# Fitting a minibinder to the strand edge and helix of a DUF1508 protein

An exposed strand edge asks for backbone hydrogen bonds, while an alanine-rich helix offers little but a low, nonpolar surface. This site on a DUF1508 domain-containing protein from Mesorhizobium sets the two side by side, with charged residues around the rim, and a 93-residue minibinder has to accommodate both. All structures and outcomes here are predictions from a structural model, plausible but not verified by measurement.

Target sequence: MGIRTNAIHDFNYQIHMLDSHGKVFETLAMANNFEVAKAAFEASLASRTWCTIELCNGGKIIEQATTGGYDIETKTVPILNRRK

Starting binder sequence: SAAERVARALRRYGRRAARILVRKGHLEKAESKVEIKRDKNGRPYVELGFQTKKGPIRVRIEDLSLLFARLVLALFLKNVFGVSASEIREVLQ

Predicted starting complex, target first:
Amino acid sequence: MGIRTNAIHDFNYQIHMLDSHGKVFETLAMANNFEVAKAAFEASLASRTWCTIELCNGGKIIEQATTGGYDIETKTVPILNRRK
Amino acid sequence: SAAERVARALRRYGRRAARILVRKGHLEKAESKVEIKRDKNGRPYVELGFQTKKGPIRVRIEDLSLLFARLVLALFLKNVFGVSASEIREVLQ
């Protein structure tokens, strides 16, 4: 079998936004490298309020974090919790 | 379209970023690759790549907002390659 793997296998890391039931609602980015994927994960947390976002590798959750509302005084989106 | 706007911006930002990364010893040539591609359902995404000395890096951006794309590149440059805030601001101009 000489068929190449599909695109998702070439991008082993995914950044997902979850719905309120913990299911994947939207994929925000994918990367072929952990360091790049981690950067995209952090960018997602910095730009999305009241979201739970996960960084995955091959179906396994590497890290998950939930954001709060935009803080006007610090001009940031706070992280309410983070799990590795 | 959103994909065209993001790709156009990332081509410009990517060229600037690549020059910095060559100067810092991470790339051999000041080149980046930005492509608009479509998944099997026809949904567009933008792929950004660099050929680093440690191998290719690629990121697929599915959330096609300019803000997100700028943040991905900014945090990538800062956290992965240690690029300074002032240099990142120049990239994103």
């Amino acid at each position: 079998m000489g068929i190449r793997t599909n695109a998702i296998h070439d991008f082993n890391y995914q950044i997902h936004m979850l719905d309120s039931h913990g299911k994947v609602f939207e994929t925000l980015a994918m990367a072929n490298n952990f360091e790049v994927a981690k950067a995209a994960f952090e960018a997602s947390l910095a730009s999305r309020t009241w979201c739970t976002i996960e960084l995955c590798n091959g179906g396994k959750i590497i890290e998950q974090a939930t954001t709060g509302g935009y803080d006007i005084e610090t001009k940031t989106v706070p992280i309410l919790n983070r799990r590795k | 379209s959103a994909a065209e706007r993001v790709a156009r911006a990332l081509r410009r930002y990517g060229r600037r970023a690549a020059r910095i990364l060559v100067r810092k010893g991470h790339l051999e040539k000041a080149e980046s690759k930005v492509e608009i591609k479509r998944d099997k359902n026809g949904r567009p995404y933008v792929e950004l790549g660099f050929q680093t000395k440690k191998g290719p890096i690629r990121v697929r951006i599915e959330d096609l907002s300019l803000l997100f794309a700028r943040l991905v590149l900014a945090l990538f440059l800062k956290n992965v390659f240690g690029v300074s805030a002032s240099e990142i601001r120049e990239v994103l101009q």

At the start, the binder's third strand and the following loop hydrogen-bond to the backbone of target L28, M30 and N32. Its second helix lies along the target helix from E35 to S47. Each round alters the current lead, meaning the best design so far, and is judged against it.

## The second helix

Round 1 makes L75K, and the binder bearing it is predicted to engage the target about as tightly as the starting design does. The leucine rests against target E42 and A43; lysine keeps both and adds A39, while binder V59 loses target A31. The lysine's methylenes probably stand in for leucine, and no salt bridge to target E42 appears. The starting design remains the lead.

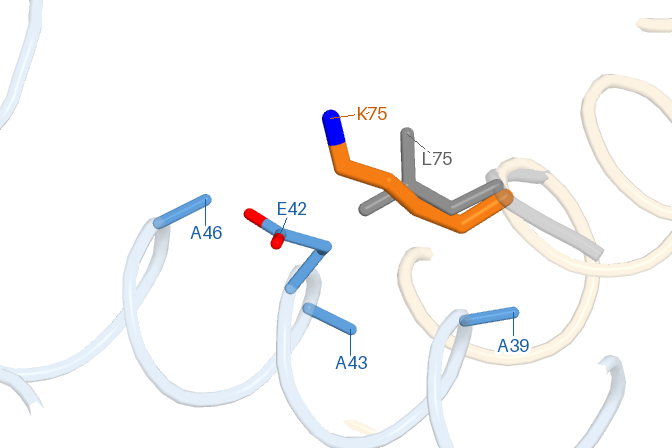
L75K beside target A39, E42, A43 and A46, with the old side chain gray, the new one orange and target residues blue. Dashes in these pictures mark polar contacts in a single prediction; a bond that most other predictions lack is treated as absent in the text.

## The third strand and its surroundings

In round 2, R60M yields what is modelled as a looser binder. The arginine, on the third strand, lies against target F11 and M30 and pairs with the M30 backbone. Methionine keeps the hydrogen bond and F11 but gives up the packing with M30, and binder L71 loses target S47. Thinner packing or the missing charge could be responsible. R60 stays.

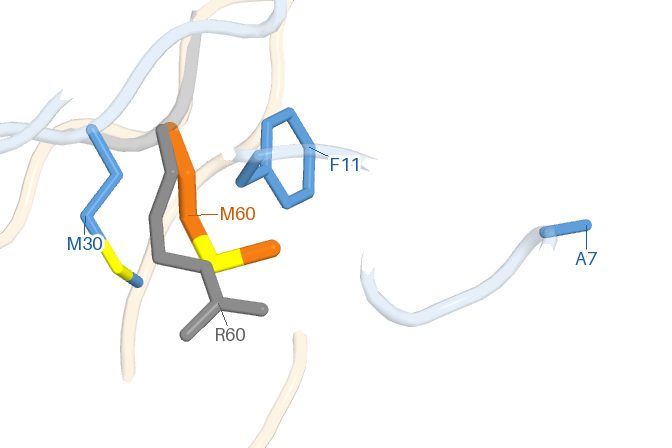
R60M with target A7, F11 and M30.

Round 3 tries R60F, and this variant is expected to bind less tightly than the current lead. Phenylalanine preserves all the arginine's contacts; elsewhere, binder E47 loses target F11 and binder D39 gains a salt bridge to target R4. Packing with M30 therefore cannot be the whole story. Since both hydrophobic replacements fall short and are dropped, I suspect that arginine's charged, polar tip matters here.

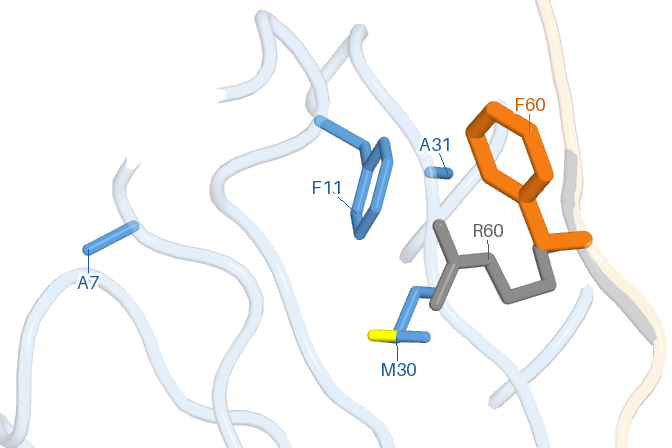
R60F with target A7, F11, M30 and A31.

In round 4, R58A is predicted to strengthen binding. On the same face of the strand, alanine does what arginine did, touching target F11 and hydrogen-bonding through its backbone to target N32. The only contact change is that binder V59 loses target A31, which does not explain the gain. Perhaps the long, flexible side chain is costly to confine here and offers nothing in return. R58A is carried forward.

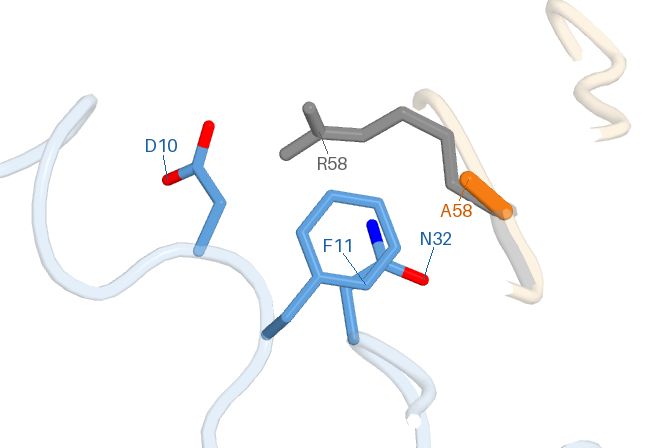
R58A with target D10, F11 and N32.

Round 5 combines P56Q, V59Q and F76K, and computed binding trails that of the current lead by a wide margin. In the lead, the backbone of P56 hydrogen-bonds to target N32, while V59 on the strand and F76 on the second helix converge on target V36. The variant cannot be placed reliably, so its contacts are unknown. Polar groups around that valine seem a likely problem, but no single substitution can be blamed. None is kept.

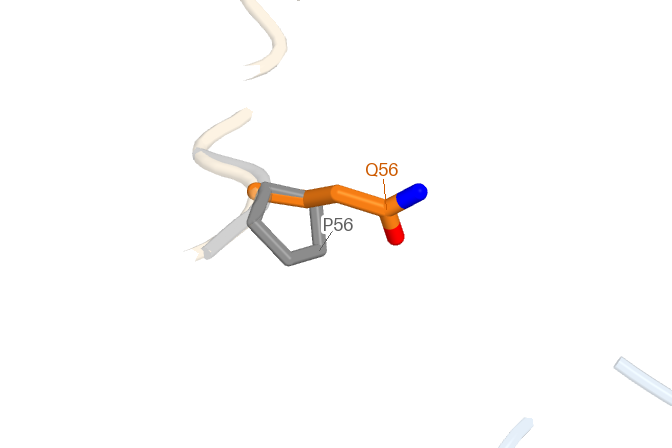
P56Q, with the variant laid onto the earlier design's pose.

## The loop after the third strand

Relative to the current lead, E62F in round 6 is predicted to favor complex formation. The glutamate sits against target T27 and L28 and pairs with the L28 backbone. Phenylalanine retains all of this and extends over target A29 and M30. An uncharged ring presumably covers this largely nonpolar stretch better than a carboxylate, which prefers to stay hydrated. E62F joins R58A in the lead.

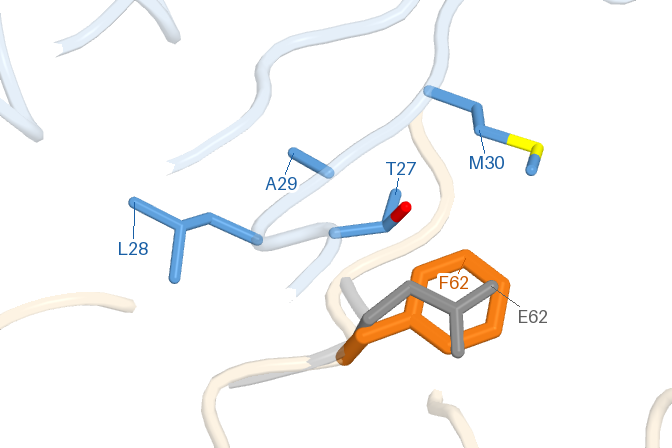
E62F with target T27, L28, A29 and M30.

## Across the sheet, loop and second helix

The binder bearing K33S, in round 7, is expected to engage the target about as tightly as the current lead does. This first-strand lysine has no persistent partner on the target, and serine only grazes target T5. The position seems too peripheral for its charge or length to count, and K33 stays.

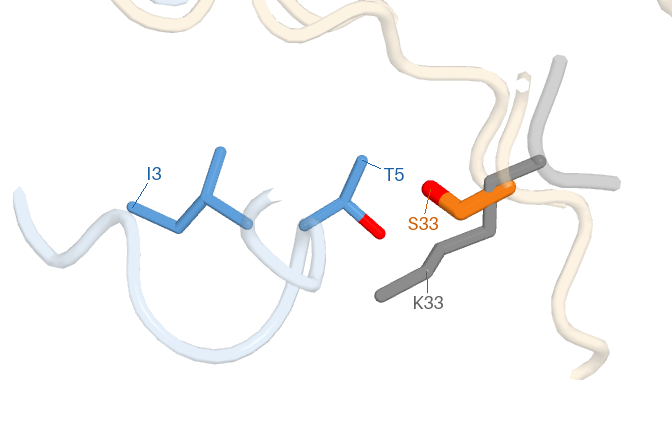
K33S with target I3 and T5.

In round 8, L67M yields a binder modelled as equivalent to the current lead. Either side chain just brushes target S47 from the second helix, and the variant loses the contact between binder L71 and that serine. Exchanging similar hydrophobic residues at the margin probably buries little new surface. L67 is retained.

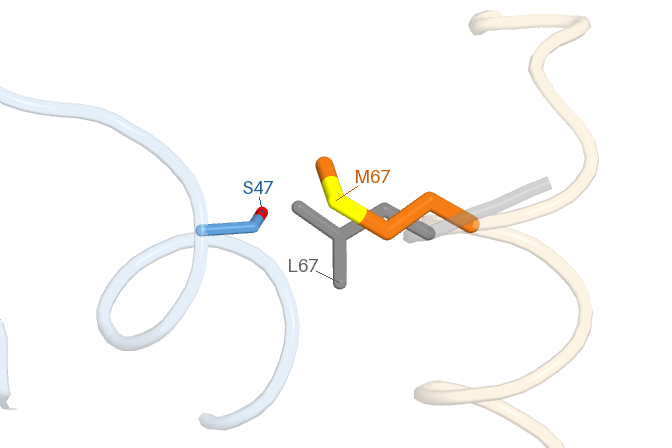
L67M with target S47.

Round 9 brings R43T, I61L and F76I, and taken together they are expected to make the binder hold the target more tightly than the current lead does. On the second strand, R43 has a salt bridge to target E26 and a hydrogen bond to the backbone of target T27; threonine gives up both. On the third strand, I61 skims target L28, and leucine skims A29 as well. Isoleucine at 76 meets target V36 as phenylalanine did, and binder E47 loses target F11.

These contacts do not account for the improvement. The aliphatic side chains may simply fit better, but the credit belongs to the set, and all three substitutions are carried forward.

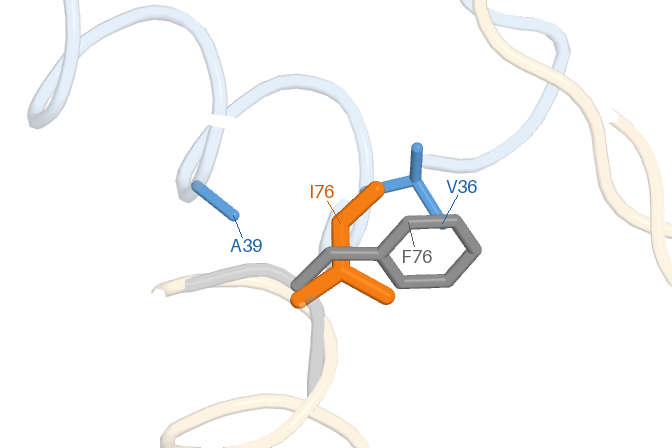
F76I with target V36 and A39.

In round 10, L71W is predicted to leave binding essentially unchanged. The leucine, on the second helix, leans on target A43, and tryptophan reaches target A46 too. There is evidently room for a large ring, but covering a further methyl group seems to buy little. The lead keeps L71.

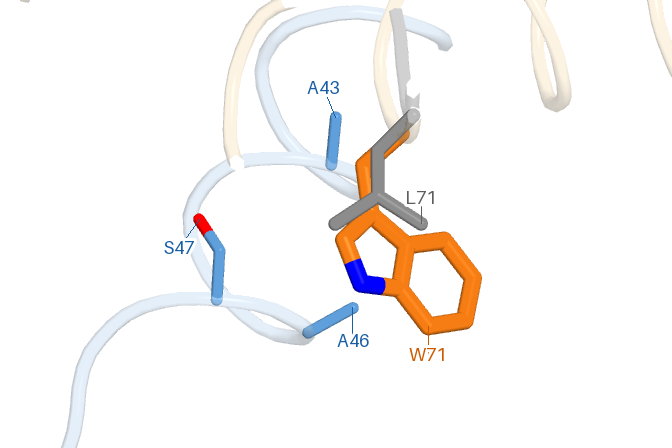
L71W with target A43, A46 and S47.

Round 11 makes F62M, and modelled binding resembles that of the current lead. Methionine spans the same target residues from the loop, T27 through M30, and keeps the backbone bond to L28. Set beside the earlier glutamate, this suggests that the position rewards hydrophobic reach, aromatic or otherwise. F62 remains.

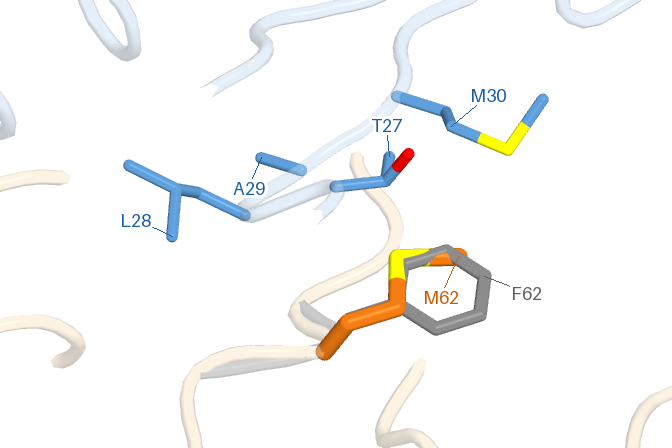
F62M with target T27, L28, A29 and M30.

Relative to the current lead, T43R, L61M and S86A in round 12 seem to leave predicted complex formation unaffected. The restored arginine lies against target E26 and recovers its salt bridge there, along with the hydrogen bond to target T27. M61 brushes only target L28, and position 86, in the third helix, has no lasting contact in either form. Meanwhile, binder V59 loses target V36 and binder F68 loses target L28. Polar gains may offset packing losses, or the salt bridge may be worth little. The lead is unchanged.

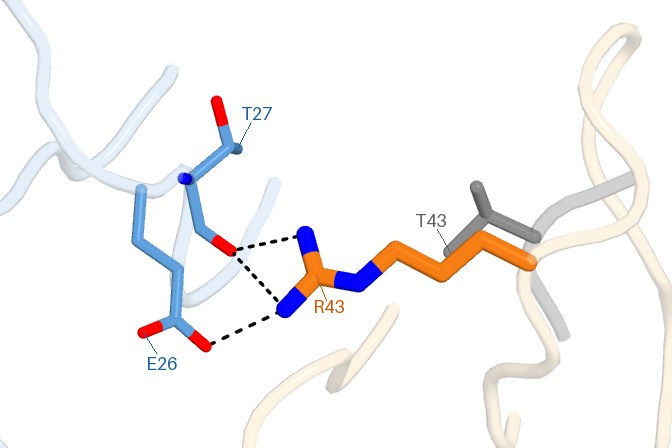
T43R with target E26 and T27.

## Facing the target helix

The binder bearing F68I, L71I and V80D, in round 13, is predicted to engage the target less tightly than the current lead does. All three sit on the second helix. F68 bridges the target's strand and helix, touching L28, A29, A43 and S44, whereas isoleucine reaches only S47. I71 keeps target A43, and aspartate at 80 loses target V36 while staying beside target E35, a like charge. Binder V72 and L75 also lose target A43.

Removing the bridging ring looks costly, although the new acid could contribute and the effects are not separated. The set is dropped.

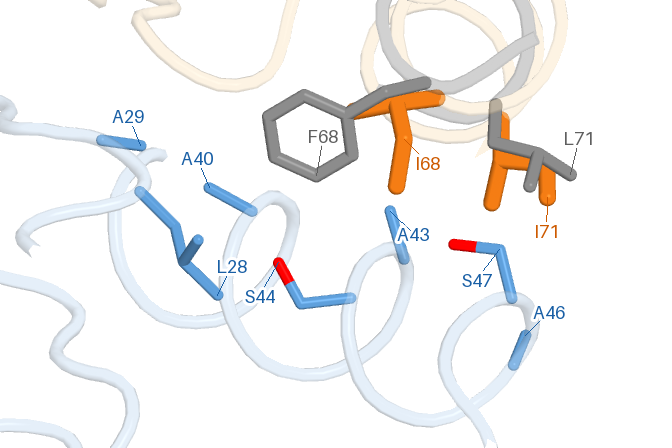
F68I and L71I with target L28, A29, A40, A43, S44, A46 and S47.

In round 14, I57V yields a binder computed to match the current lead. From the third strand, both side chains meet target N33 and V36, and binder E47 regains target F11 in the variant. Isoleucine's extra carbon appears dispensable, but with no gain from removing it, I57 stays.

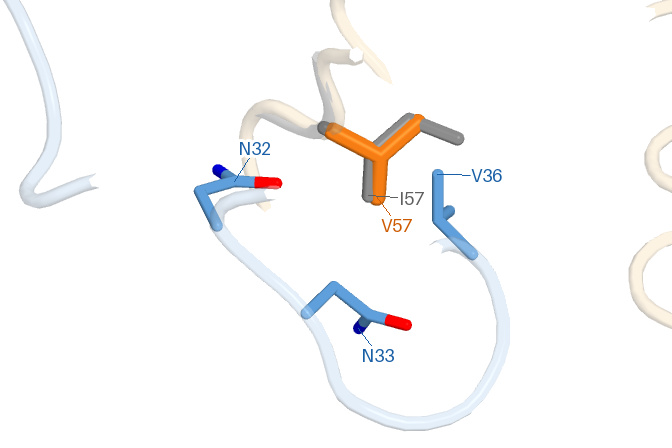
I57V with target N32, N33 and V36.

## Outlying positions and the third strand

Round 15 combines E4R, K33S and L66I, and by prediction this variant may well bind as tightly as the current lead. The positions lie in the binder's first helix, first strand and second helix, and none holds a target contact before or after. Binder D63 loses its packing against target L28 without evident cost. Even a charge reversal seems tolerated away from the interface. None is adopted.

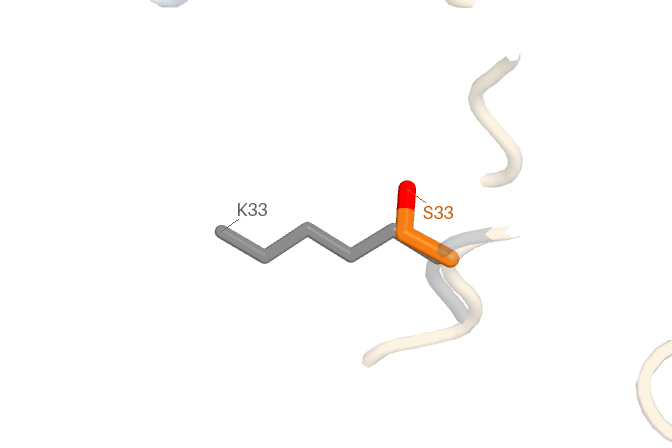
K33S on the binder, with no target residue near enough to draw.

In round 16, A58T is predicted to leave binding about where it is. Threonine keeps the strand's contact with target F11 and its backbone bonds to target N32, while binder P56 loses target I8. With alanine ahead of arginine and level with threonine, a compact side chain seems to suit this position. A58 is kept.

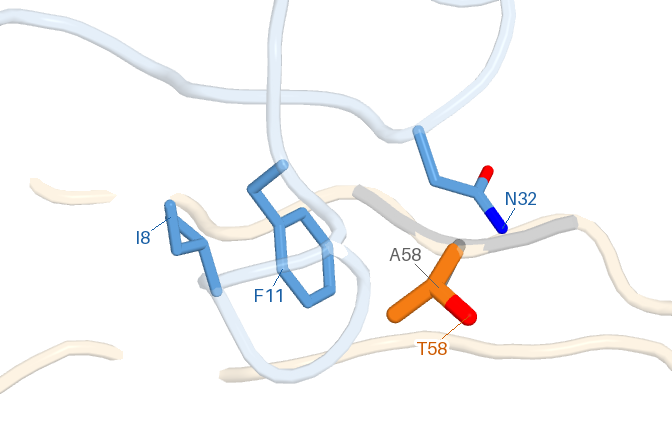
A58T with target I8, F11 and N32.

Round 17 makes P56E, and computed binding is much like that of the current lead. Glutamate gives up the proline's contact with target I8 but preserves the backbone hydrogen bond to target N32. The ring thus appears unnecessary, which points toward V59Q, F76K or the combination as the trouble in round 5, although glutamine at 56 is not tested alone. P56 stays.

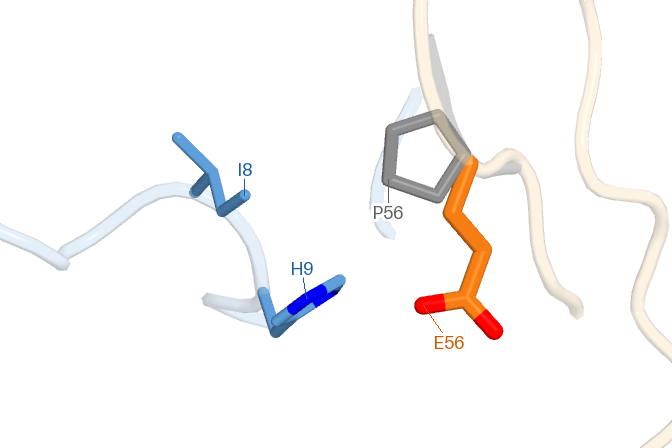
P56E with target I8 and H9.

Relative to the current lead, I57E, V59A and L67V in round 18 seem to make little difference to modelled complex formation. E57 still lies against target V36 and now hydrogen-bonds to target N33. Alanine at 59 trades firm contact with target V36 for glancing ones with F11, M30, A31 and V36. On the second helix, L67 rests on target S47 in this lead, whereas valine hardly reaches it. Binder E47 regains target F11. The new interactions may compensate for lighter packing, and the lead stands.

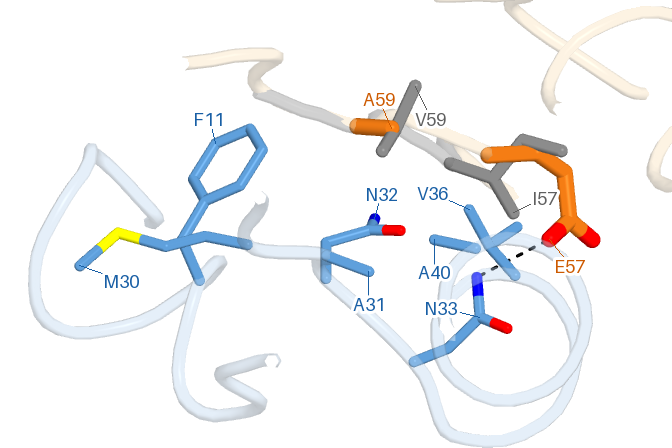
V59A and I57E with target F11, M30, A31, N32, N33, V36 and A40.

## The whole interface

The best design overall is the one from round 9, carrying R43T, R58A, I61L, E62F and F76I. It is predicted to bind far better than the start, and its interface is modelled with confidence.

Final binder sequence: SAAERVARALRRYGRRAARILVRKGHLEKAESKVEIKRDKNGTPYVELGFQTKKGPIAVRLFDLSLLFARLVLALILKNVFGVSASEIREVLQ

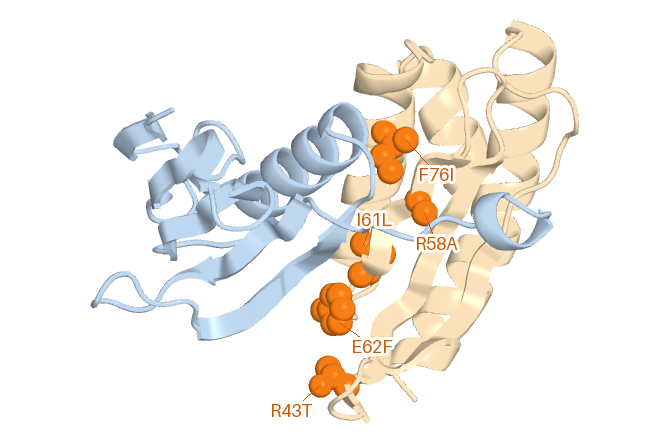
The final complex, with the target pale blue, the binder pale orange and side chains that differ from the start as orange spheres.

The predictions favor a binder whose backbone at 58, 60, 62 and 63 pairs with target N32, M30 and L28. Along that edge they prefer a compact residue at 58, arginine at 60 over target F11 and M30, and a sizeable hydrophobic residue such as phenylalanine or methionine at 62. Binder D63 adds a salt bridge to target R48, though its worth is untested.

Against the target helix, the favored design has phenylalanine at 68 and nonpolar residues at 59, 76 and 80 around target V36, preferences inferred from combined substitutions. Binder 71, 72 and 75 cover the target's alanines, with room for tryptophan at 71 or lysine at 75. Binder positions 33, 56, 57 and 67 also accept some variety.

The modelling argues against arginine at 58, methionine or phenylalanine at 60, and glutamate at 62. More tentatively, it warns against shrinking 68, placing an acid beside target E35, or making 59 and 76 polar together.